The target is a DUF2147 domain-containing protein from Hyphomicrobiales.

Target sequence: MRNMIIRALLMMFICASSGAQAQDAVAAMSGSWARGDGIARVRIAPCGAQVCAINTWIKGGVTDEKVGDRLVMDVKPKSASLLSGTAYDPQRKLSFNIDITVAANTLRTQGCVIGRILCKDMSWSRIR

Starting nanobody (VHH), numbered sequentially along the chain: EVQLVESGGGLVQAGGSLRLSCVASGISSSLILMAWYRQPPGNERDWVATIVIIITNYADSVKGRFTVSRDNAKNTLYLQMNSLEPEDTATYYCWDELDKIWGQGTLVTVSS

Predicted structure:
């Protein structure tokens, strides 16, 4: 009885493959999101082999961002709720490292340039 | 409170050069993540150039003609503009990304 429980737990560990984590994390990240600074709303969706965020709304009076601005992310799941990789801003030719933590109705993102010298954290709320 | 003041704008003939300055004052500006933008008359504000520490990037329309530099001793960001064209006519603004602060702008007019 004890030995069968241990073996069943080990087999469950093996069956929890990275494929299921990848699909769950990308699907959870997709949708419409409001940035926690109140300045931007975005639509996140797959774009080929990558993930794109497109500004769908920008607060009036803001001039460093525009509706239609795109962020292109090449991210891979590290867990069911964590993605890591790189992001590219083609409007400013800026590349940075990005970590994304996904929950049902929140995102937390950390973007870093120059390794981890300059990092910016942001929370996002899901919208409909 | 951080403040940015641009200067060096003016009237110049096509093919000429100008150097813009952006002087930062206040508690926390280190000029680490800075940018230049420009707003042509009647148009939106457009990105021109960015500097991240020593790494610079430029809009395609100005690459090879414009150069960003920084003098930390003077707390000043520069934009050297060479081979100016009438399409470069705009109000030029410096931007501090970390502090989210715009300068007041300096007008550049390029005549043919």
């Amino acid at each position: 009885m004890r030995n069968m429980i241990i073996r069943a737990l080990l087999m469950m560990f093996i069956c929890a493959s990275s494929g299921a984590q990848a699909q769950d994390a990308v699907a959870a990240m997709s949708g419409s999101w409001a940035r926690g600074d109140g300045i931007a709303r975005v639509r996140i969706a797959p774009c080929g082999a990558q993930v794109c965020a497109i500004n769908t709304w920008i607060k009036g009076g803001v001039t460093d961002e525009k509706v239609g601005d795109r962020l292109v992310m090449d991210v891979k799941p590290k867990s069911a709720s964590l993605l890591s990789g790189t992001a590219y801003d083609p409007q400013r030719k800026l590349s940075f490292n990005i970590d994304i933590t996904v929950a049902a109705n929140t995102l937390r993102t950390q973007g870093c340039v120059i390794g981890r010298i300059l990092c910016k954290d942001m929370s996002w709320s899901r919208i409909r | 409170e951080v403040q940015l003041v641009e200067s060096g704008g003016g009237l110049v003939q096509a093919g000429g050069s100008l150097r813009l300055s952006c002087v930062a004052s206040g508690i926390s500006s280190s000029l680490i993540l800075m940018a230049w933008y420009r707003q042509p008359p009647g148009n939106e504000r457009d990105w021109v150039a960015t500097i991240v520490i020593i790494i610079t990037n430029y809009a395609d329309s100005v690459k090879g003609r414009f150069t960003v530099s920084r003098d930390n001793a003077k707390n000043t960001l520069y934009l050297q503009m060479n081979s100016l064209e009438p399409e470069d006519t705009a109000t030029y603004y410096c931007w501090d990304e970390l502090d989210k602060i715009w300068g007041q702008g300096t007008l550049v007019t390029v005549s043919s």

All structures and binding outcomes here were predicted from modelled complexes, not measured.

## Design 1: p.Tyr58Arg

The starting nanobody had no reliable pose, so its CDR2 residue Tyr58 had no assignable contacts. The binder bearing p.Tyr58Arg was predicted to perform like the start, which remained the incumbent. Its placement was just as uncertain.

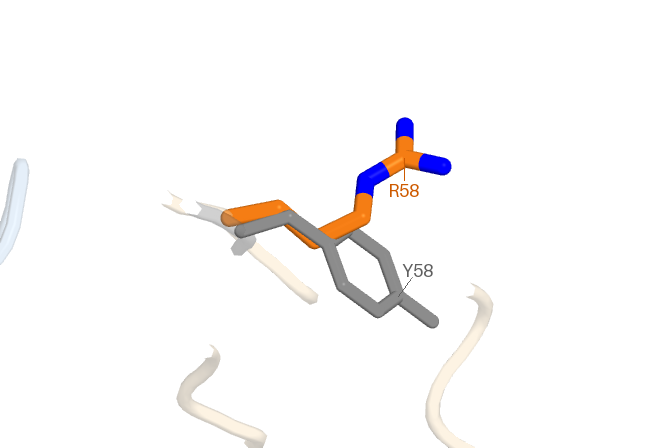
The p.Tyr58Arg site, with the old side chain gray and the new one orange; target residues, blue in close-ups, are too distant to appear. Only one of the repeated predictions is pictured each time, with dashes for its possible hydrogen bonds; the text goes by what most predictions agree on, which may be fewer bonds.

## Design 2: p.Trp95His and p.Leu98Glu

Two hydrophobic CDR3 residues, neither with known contacts, became polar. The variant was predicted to bind worse and was dropped. It too lacked a dependable pose, so no contacts explained the decline.

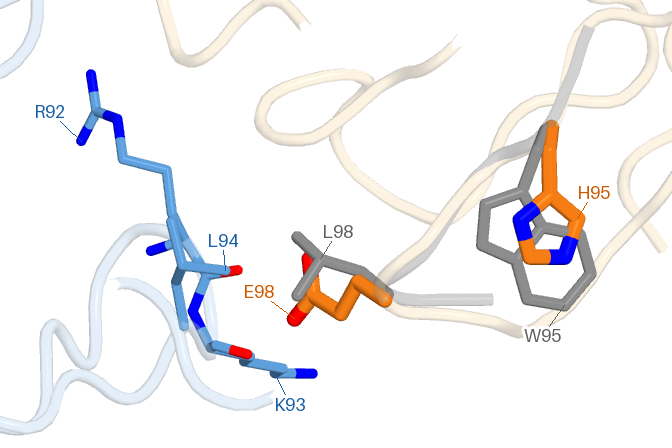
Mutations p.Trp95His and p.Leu98Glu near target Arg92, Lys93 and Leu94, with the old binder laid onto the new pose.

## Design 3: p.Leu98Tyr

Binder Leu98, still without a defined partner, became tyrosine. Predicted binding improved, making this the incumbent. The complex now had a credible pose, with Tyr98 against target Leu118 and Lys120 and a backbone hydrogen bond to that lysine. A broad ring plausibly suited the surface formed by a leucine and a lysine's hydrocarbon stem.

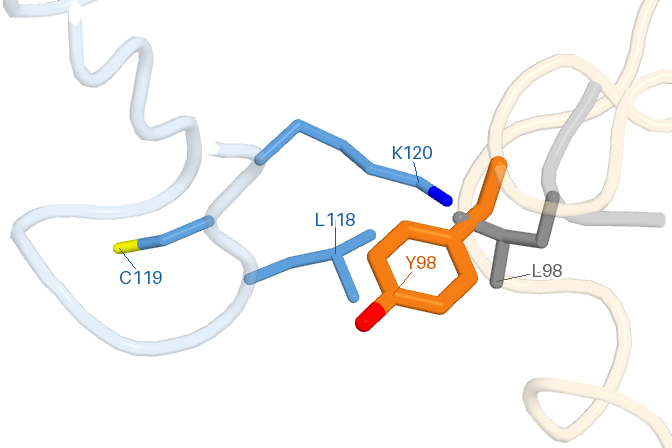
Mutation p.Leu98Tyr beside target Leu118, Cys119 and Lys120.

## Design 4: p.Tyr58Trp and p.Tyr98Pro

Binder Tyr58 made a backbone hydrogen bond to target Lys93, while Tyr98 lay against target Leu118 and Lys120. With both mutations introduced, predicted affinity fell, and neither was kept. The pose became uncertain. Proline removes the aromatic ring and constrains the backbone, a possible cause, though Trp58 may have contributed.

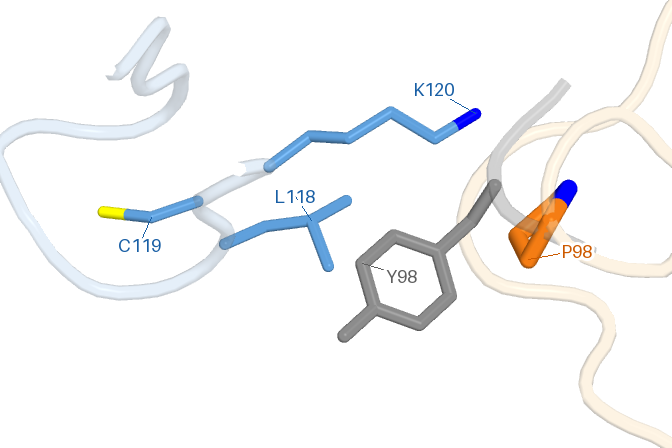
Mutation p.Tyr98Pro beside target Leu118, Cys119 and Lys120.

## Design 5: p.Tyr98Arg

Here only binder Tyr98 changed, giving up the ring that covered target Leu118 and Lys120. Relative to the incumbent, p.Tyr98Arg was expected to bind far worse, so tyrosine stayed. No reliable pose emerged. Arginine probably packed less well and brought a positive charge toward the target lysine.

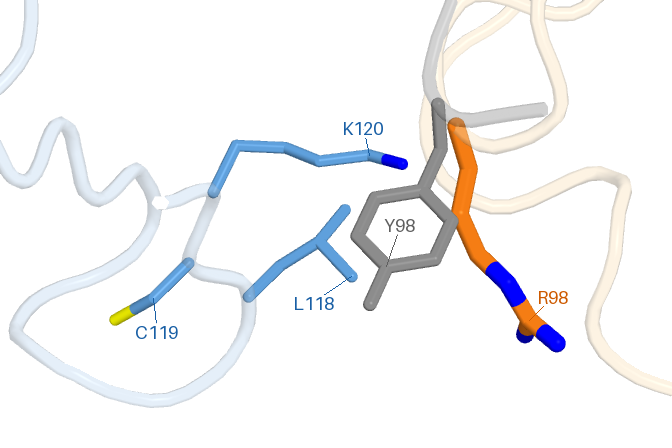
Mutation p.Tyr98Arg laid onto the earlier pose, with target Leu118, Cys119 and Lys120.

## Design 6: p.Tyr58Lys and p.Tyr98Asn

This pair replaced binder Tyr58, backbone-bonded to target Lys93, and Tyr98, which rested on target Leu118 and Lys120. The resulting binder greatly underperformed the incumbent in the predictions and was discarded. It could not be placed with confidence. Asparagine was likely too small and polar to replace the ring, although Lys58 could share the blame.

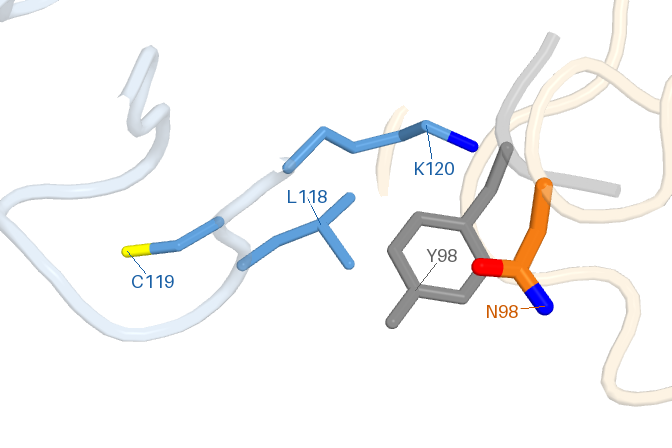
Mutation p.Tyr98Asn beside target Leu118, Cys119 and Lys120.

## Design 7: p.Glu97Asp

Glu97 in CDR3 sat near target Asp64, another negative charge. The p.Glu97Asp variant was predicted to bind worse, and glutamate stayed. The pose lost its definition. Since aspartate keeps the charge but is one methylene shorter, reach or loop geometry may have mattered.

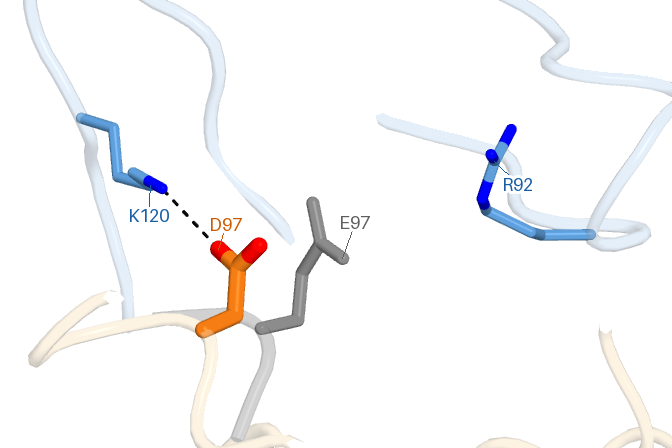
Mutation p.Glu97Asp with target Arg92 and Lys120.

## Design 8: p.Leu33Trp and p.Ile53Val

Leu33 in CDR1 touched target Leu94, and Ile53 in CDR2 touched target Ile114. Modelled binding after both mutations was essentially unchanged, and the incumbent stood.

Trp33 spread across target Leu94, Leu118 and Lys120, while Val53 still met Ile114. Binder Ile55 replaced Val52 against that isoleucine, and binder Glu97 gained a salt bridge to target Lys120. However, that lysine lost its backbone hydrogen bond with binder Tyr98 and now lay near the like charge of binder Lys100. The gains and losses may have cancelled.

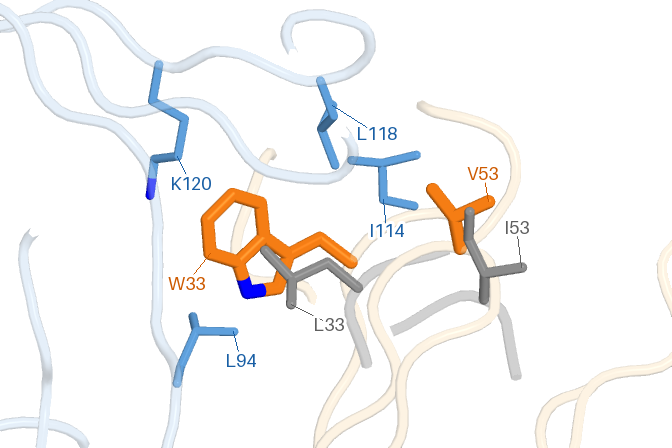
Mutations p.Leu33Trp and p.Ile53Val with target Leu94, Ile114, Leu118 and Lys120.

## Design 9: p.Thr50Ile and p.Tyr58Arg

In CDR2, Thr50 grazed target Arg92 and Tyr58 had its backbone bond to target Lys93. With the pair introduced, computed affinity fell sharply, and both were rejected. There was no trustworthy pose to explain why. Arg58 had been neutral in design 1, but that binder had no defined interface to lose, so Ile50 could not be singled out.

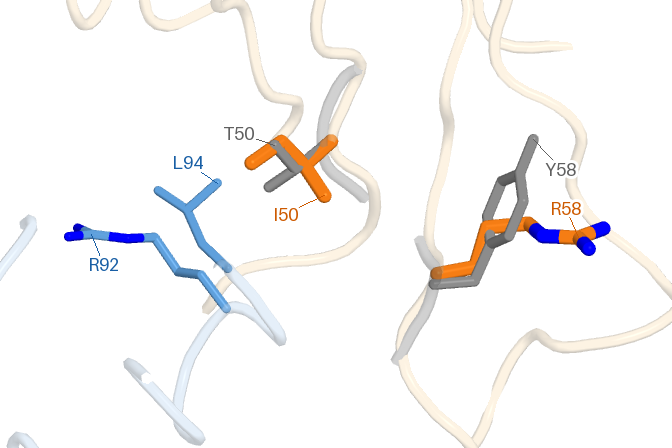
Mutations p.Thr50Ile and p.Tyr58Arg laid onto the earlier pose, with target Arg92 and Leu94.

## Design 10: p.Leu33Trp and p.Lys100Arg

Binder Leu33 leaned on target Leu94, and Lys100 in CDR3 only brushed target Asp64. Relative to the incumbent, this design was predicted to bind far better, and both mutations were carried forward.

Trp33 covered target Leu94, Val113, Leu118 and Lys120. Arg100 formed a salt bridge with target Asp64 and lay against Ile39, despite the nearby positive charge of target Arg35. As in design 8, binder Ile55 reached target Ile114 and binder Glu97 paired with target Lys120. The backbone bonds of binder Tyr58 and Tyr98 disappeared, as did Asn57's packing against target Lys93.

Trp33 had brought no net gain alongside Val53, which suggested that arginine's longer reach mattered, perhaps together with the larger ring. Neither mutation was tested alone.

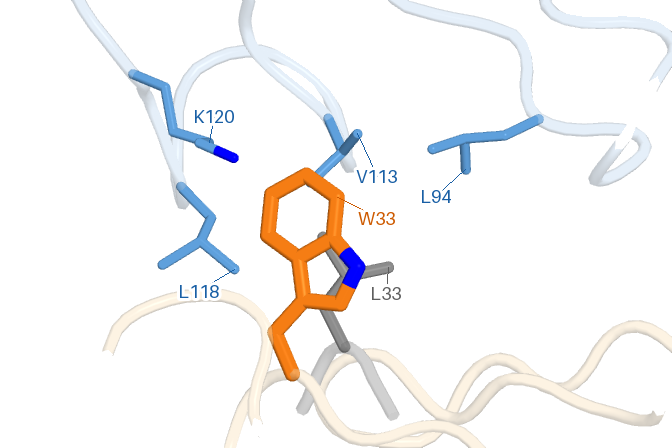
Mutation p.Leu33Trp with target Leu94, Val113, Leu118 and Lys120.

## Design 11: p.Asn57Asp

Asn57 in CDR2 hydrogen-bonded to the backbone of target Lys93. The binder bearing p.Asn57Asp fell far short of the incumbent in predicted binding and was dropped. Its pose was unresolved. Asparagine's amide can donate a hydrogen bond whereas aspartate's carboxylate cannot, which would explain the loss if the partner was the backbone carbonyl.

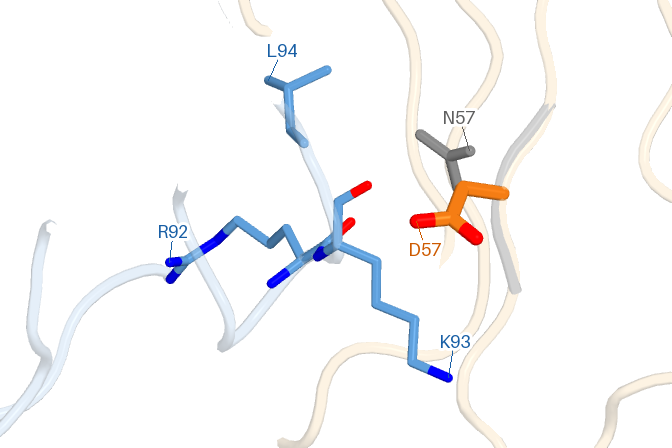
Mutation p.Asn57Asp laid onto the earlier pose, with target Arg92, Lys93 and Leu94.

## Design 12: p.Ser30Asn

Ser30 in CDR1 had no consistent contact with the target. The p.Ser30Asn variant was predicted to bind about as well and was not adopted. Asparagine found no partner either, which probably accounted for the tie.

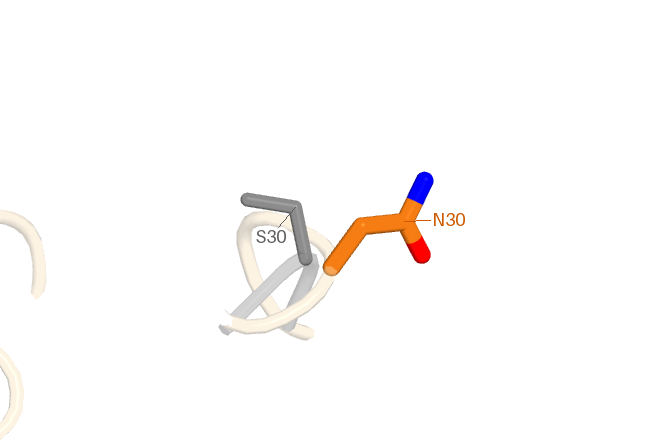
Mutation p.Ser30Asn, with no target residue near enough to draw.

## Design 13: p.Trp95Asn and p.Glu97Tyr

Binder Trp95 rested against target Asp64, while Glu97, near the same aspartate, formed a salt bridge with target Lys120. Predicted binding after these mutations was greatly reduced, so the incumbent stayed.

Asn95 made no lasting contact, and Tyr97 only skimmed target Asp89, Arg92 and Lys120. Binder Tyr98 regained its backbone bond, but Trp33, Asn57 and Trp102 lost contacts with target Lys120, Lys93 and Thr63, respectively. Removing a large ring and a charge pair together apparently loosened the wider interface.

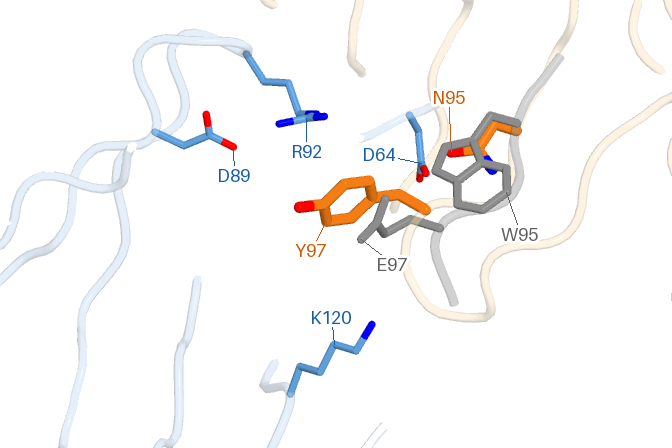
Mutations p.Trp95Asn and p.Glu97Tyr with target Asp64, Asp89, Arg92 and Lys120.

## Design 14: p.Glu97Leu

This time binder Glu97, close to target Asp64 and paired with target Lys120, changed alone. With leucine introduced, modelled affinity fell steeply, and glutamate was retained.

Leu97 hardly reached the lysine, and binder Trp33 came off target Leu94. The return of binder Asn57's packing and the backbone bonds of Tyr58 and Tyr98 did not compensate. The salt bridge seemed to be worth more than any relief from repulsion by target Asp64.

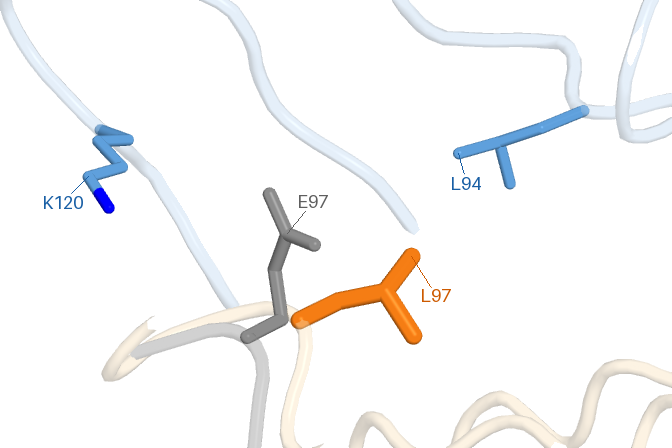
Mutation p.Glu97Leu with target Leu94 and Lys120.

## Design 15: p.Ile53Leu

Binder Ile53 sat against target Ile114. Relative to the incumbent, p.Ile53Leu was expected to bind about the same and was not kept. Leu53 held the same contact, as valine had earlier, suggesting that this target loop tolerated several aliphatic shapes.

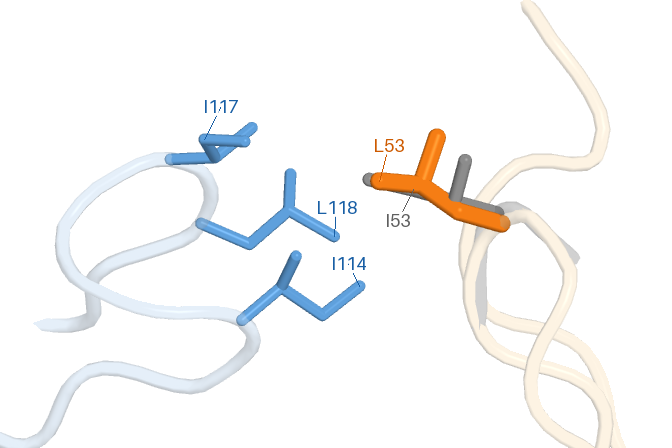
Mutation p.Ile53Leu with target Ile114, Ile117 and Leu118.

## Design 16: p.Val52Ile and p.Tyr98Phe

Val52 in CDR2 lightly touched target Val113, Ile114 and Leu118, while binder Tyr98 covered target Leu118 and Lys120. The binder bearing both mutations was predicted to outperform the incumbent and replaced it.

Ile52 added a glancing contact with target Leu94, and Phe98 kept tyrosine's packing partners, so the hydroxyl appeared dispensable. A more hydrophobic fit may have helped, but the contacts changed too little to explain the gain, and neither mutation was isolated.

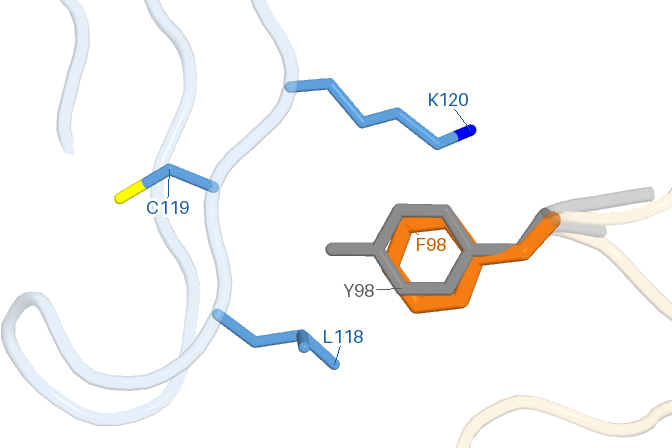
Mutation p.Tyr98Phe beside target Leu118, Cys119 and Lys120.

## Design 17: p.Ser30Asn

Binder Ser30 still lacked a steady partner in the new incumbent. The p.Ser30Asn variant was again predicted to bind about as well, and serine stayed. Asn30 made no persistent contact, consistent with a position outside the interface.

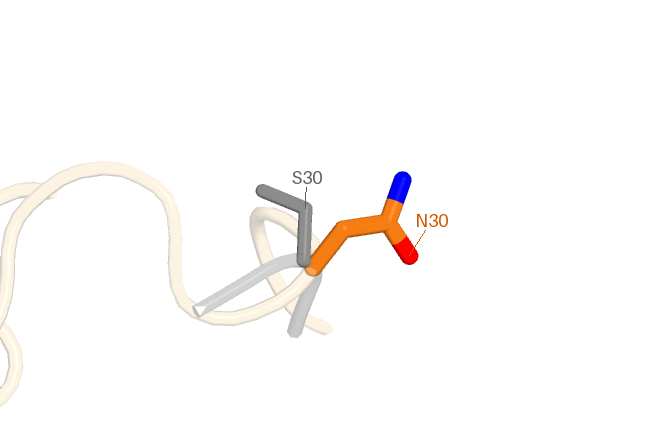
Mutation p.Ser30Asn, with no target residue within drawing distance.

## Design 18: p.Trp33Lys and p.Asn57Leu

Binder Trp33 spanned target Leu94, Val113, Leu118 and Lys120, and binder Asn57 bonded to the backbone of target Lys93. With both replaced, predicted affinity dropped heavily, and the design was rejected. No convincing pose remained. Lysine would put a charge on a largely hydrophobic patch, and leucine's side chain cannot hydrogen-bond, so either could have been responsible.

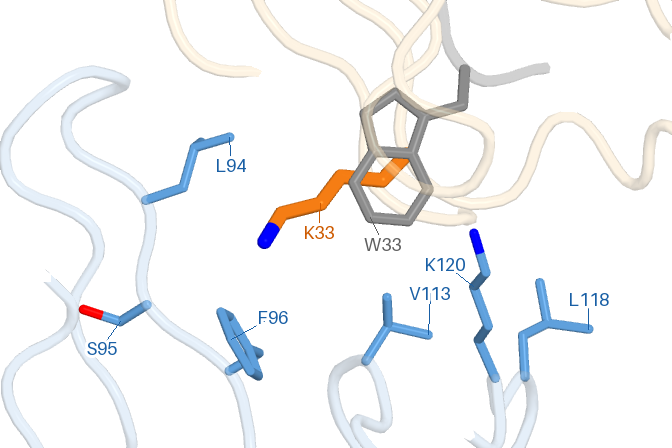
Mutation p.Trp33Lys with target residues including Leu94, Val113, Leu118 and Lys120.

## The best design and what the predictions favored

Design 16 was the best overall, predicted to bind far better than the start and with a confidently modelled interface. It carried p.Leu33Trp, p.Val52Ile, p.Leu98Phe and p.Lys100Arg.

Final sequence: EVQLVESGGGLVQAGGSLRLSCVASGISSSLIWMAWYRQPPGNERDWVATIIIIITNYADSVKGRFTVSRDNAKNTLYLQMNSLEPEDTATYYCWDEFDRIWGQGTLVTVSS

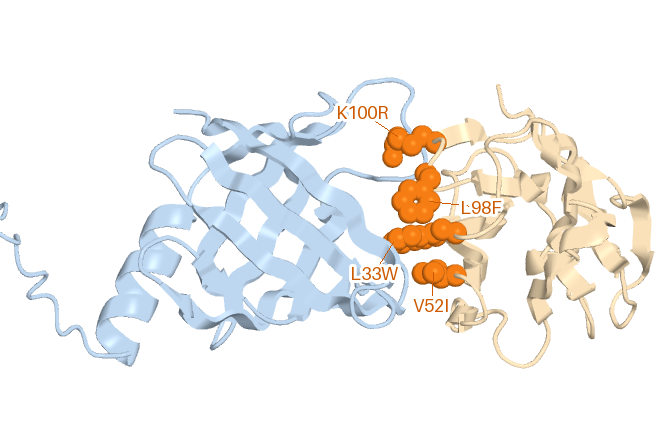
The final complex, with the target pale blue, the binder pale orange and side chains that differ from the start as orange spheres.

The predictions favored aromatic side chains at binder positions 33 and 98, together covering the target's strand residues Leu94, Val113, Leu118 and Lys120. Aliphatic binder residues at 32, 52, 53 and 55 bordered that patch or the neighbouring target Ile114, with some freedom at 53. The preferred polar contacts were binder Glu97 to target Lys120, Arg100 to target Asp64, and Asn57 to the backbone of target Lys93.

Binder Trp95 and the framework residues Tyr37, Glu44, Arg45, Asp46 and Trp102 met the target loop bearing Thr63, Asp64 and Lys66. Binder Trp47 lay against target Arg92 and Lys93, and binder Asp60 paired with that lysine. Those framework positions were never varied, so their importance was untested.

The predictions argued against charged, small polar or proline residues at binder position 98, against shortening or neutralizing Glu97, and against aspartate at 57. They also disfavored losing Trp33 or Trp95, although that evidence came only from paired mutations.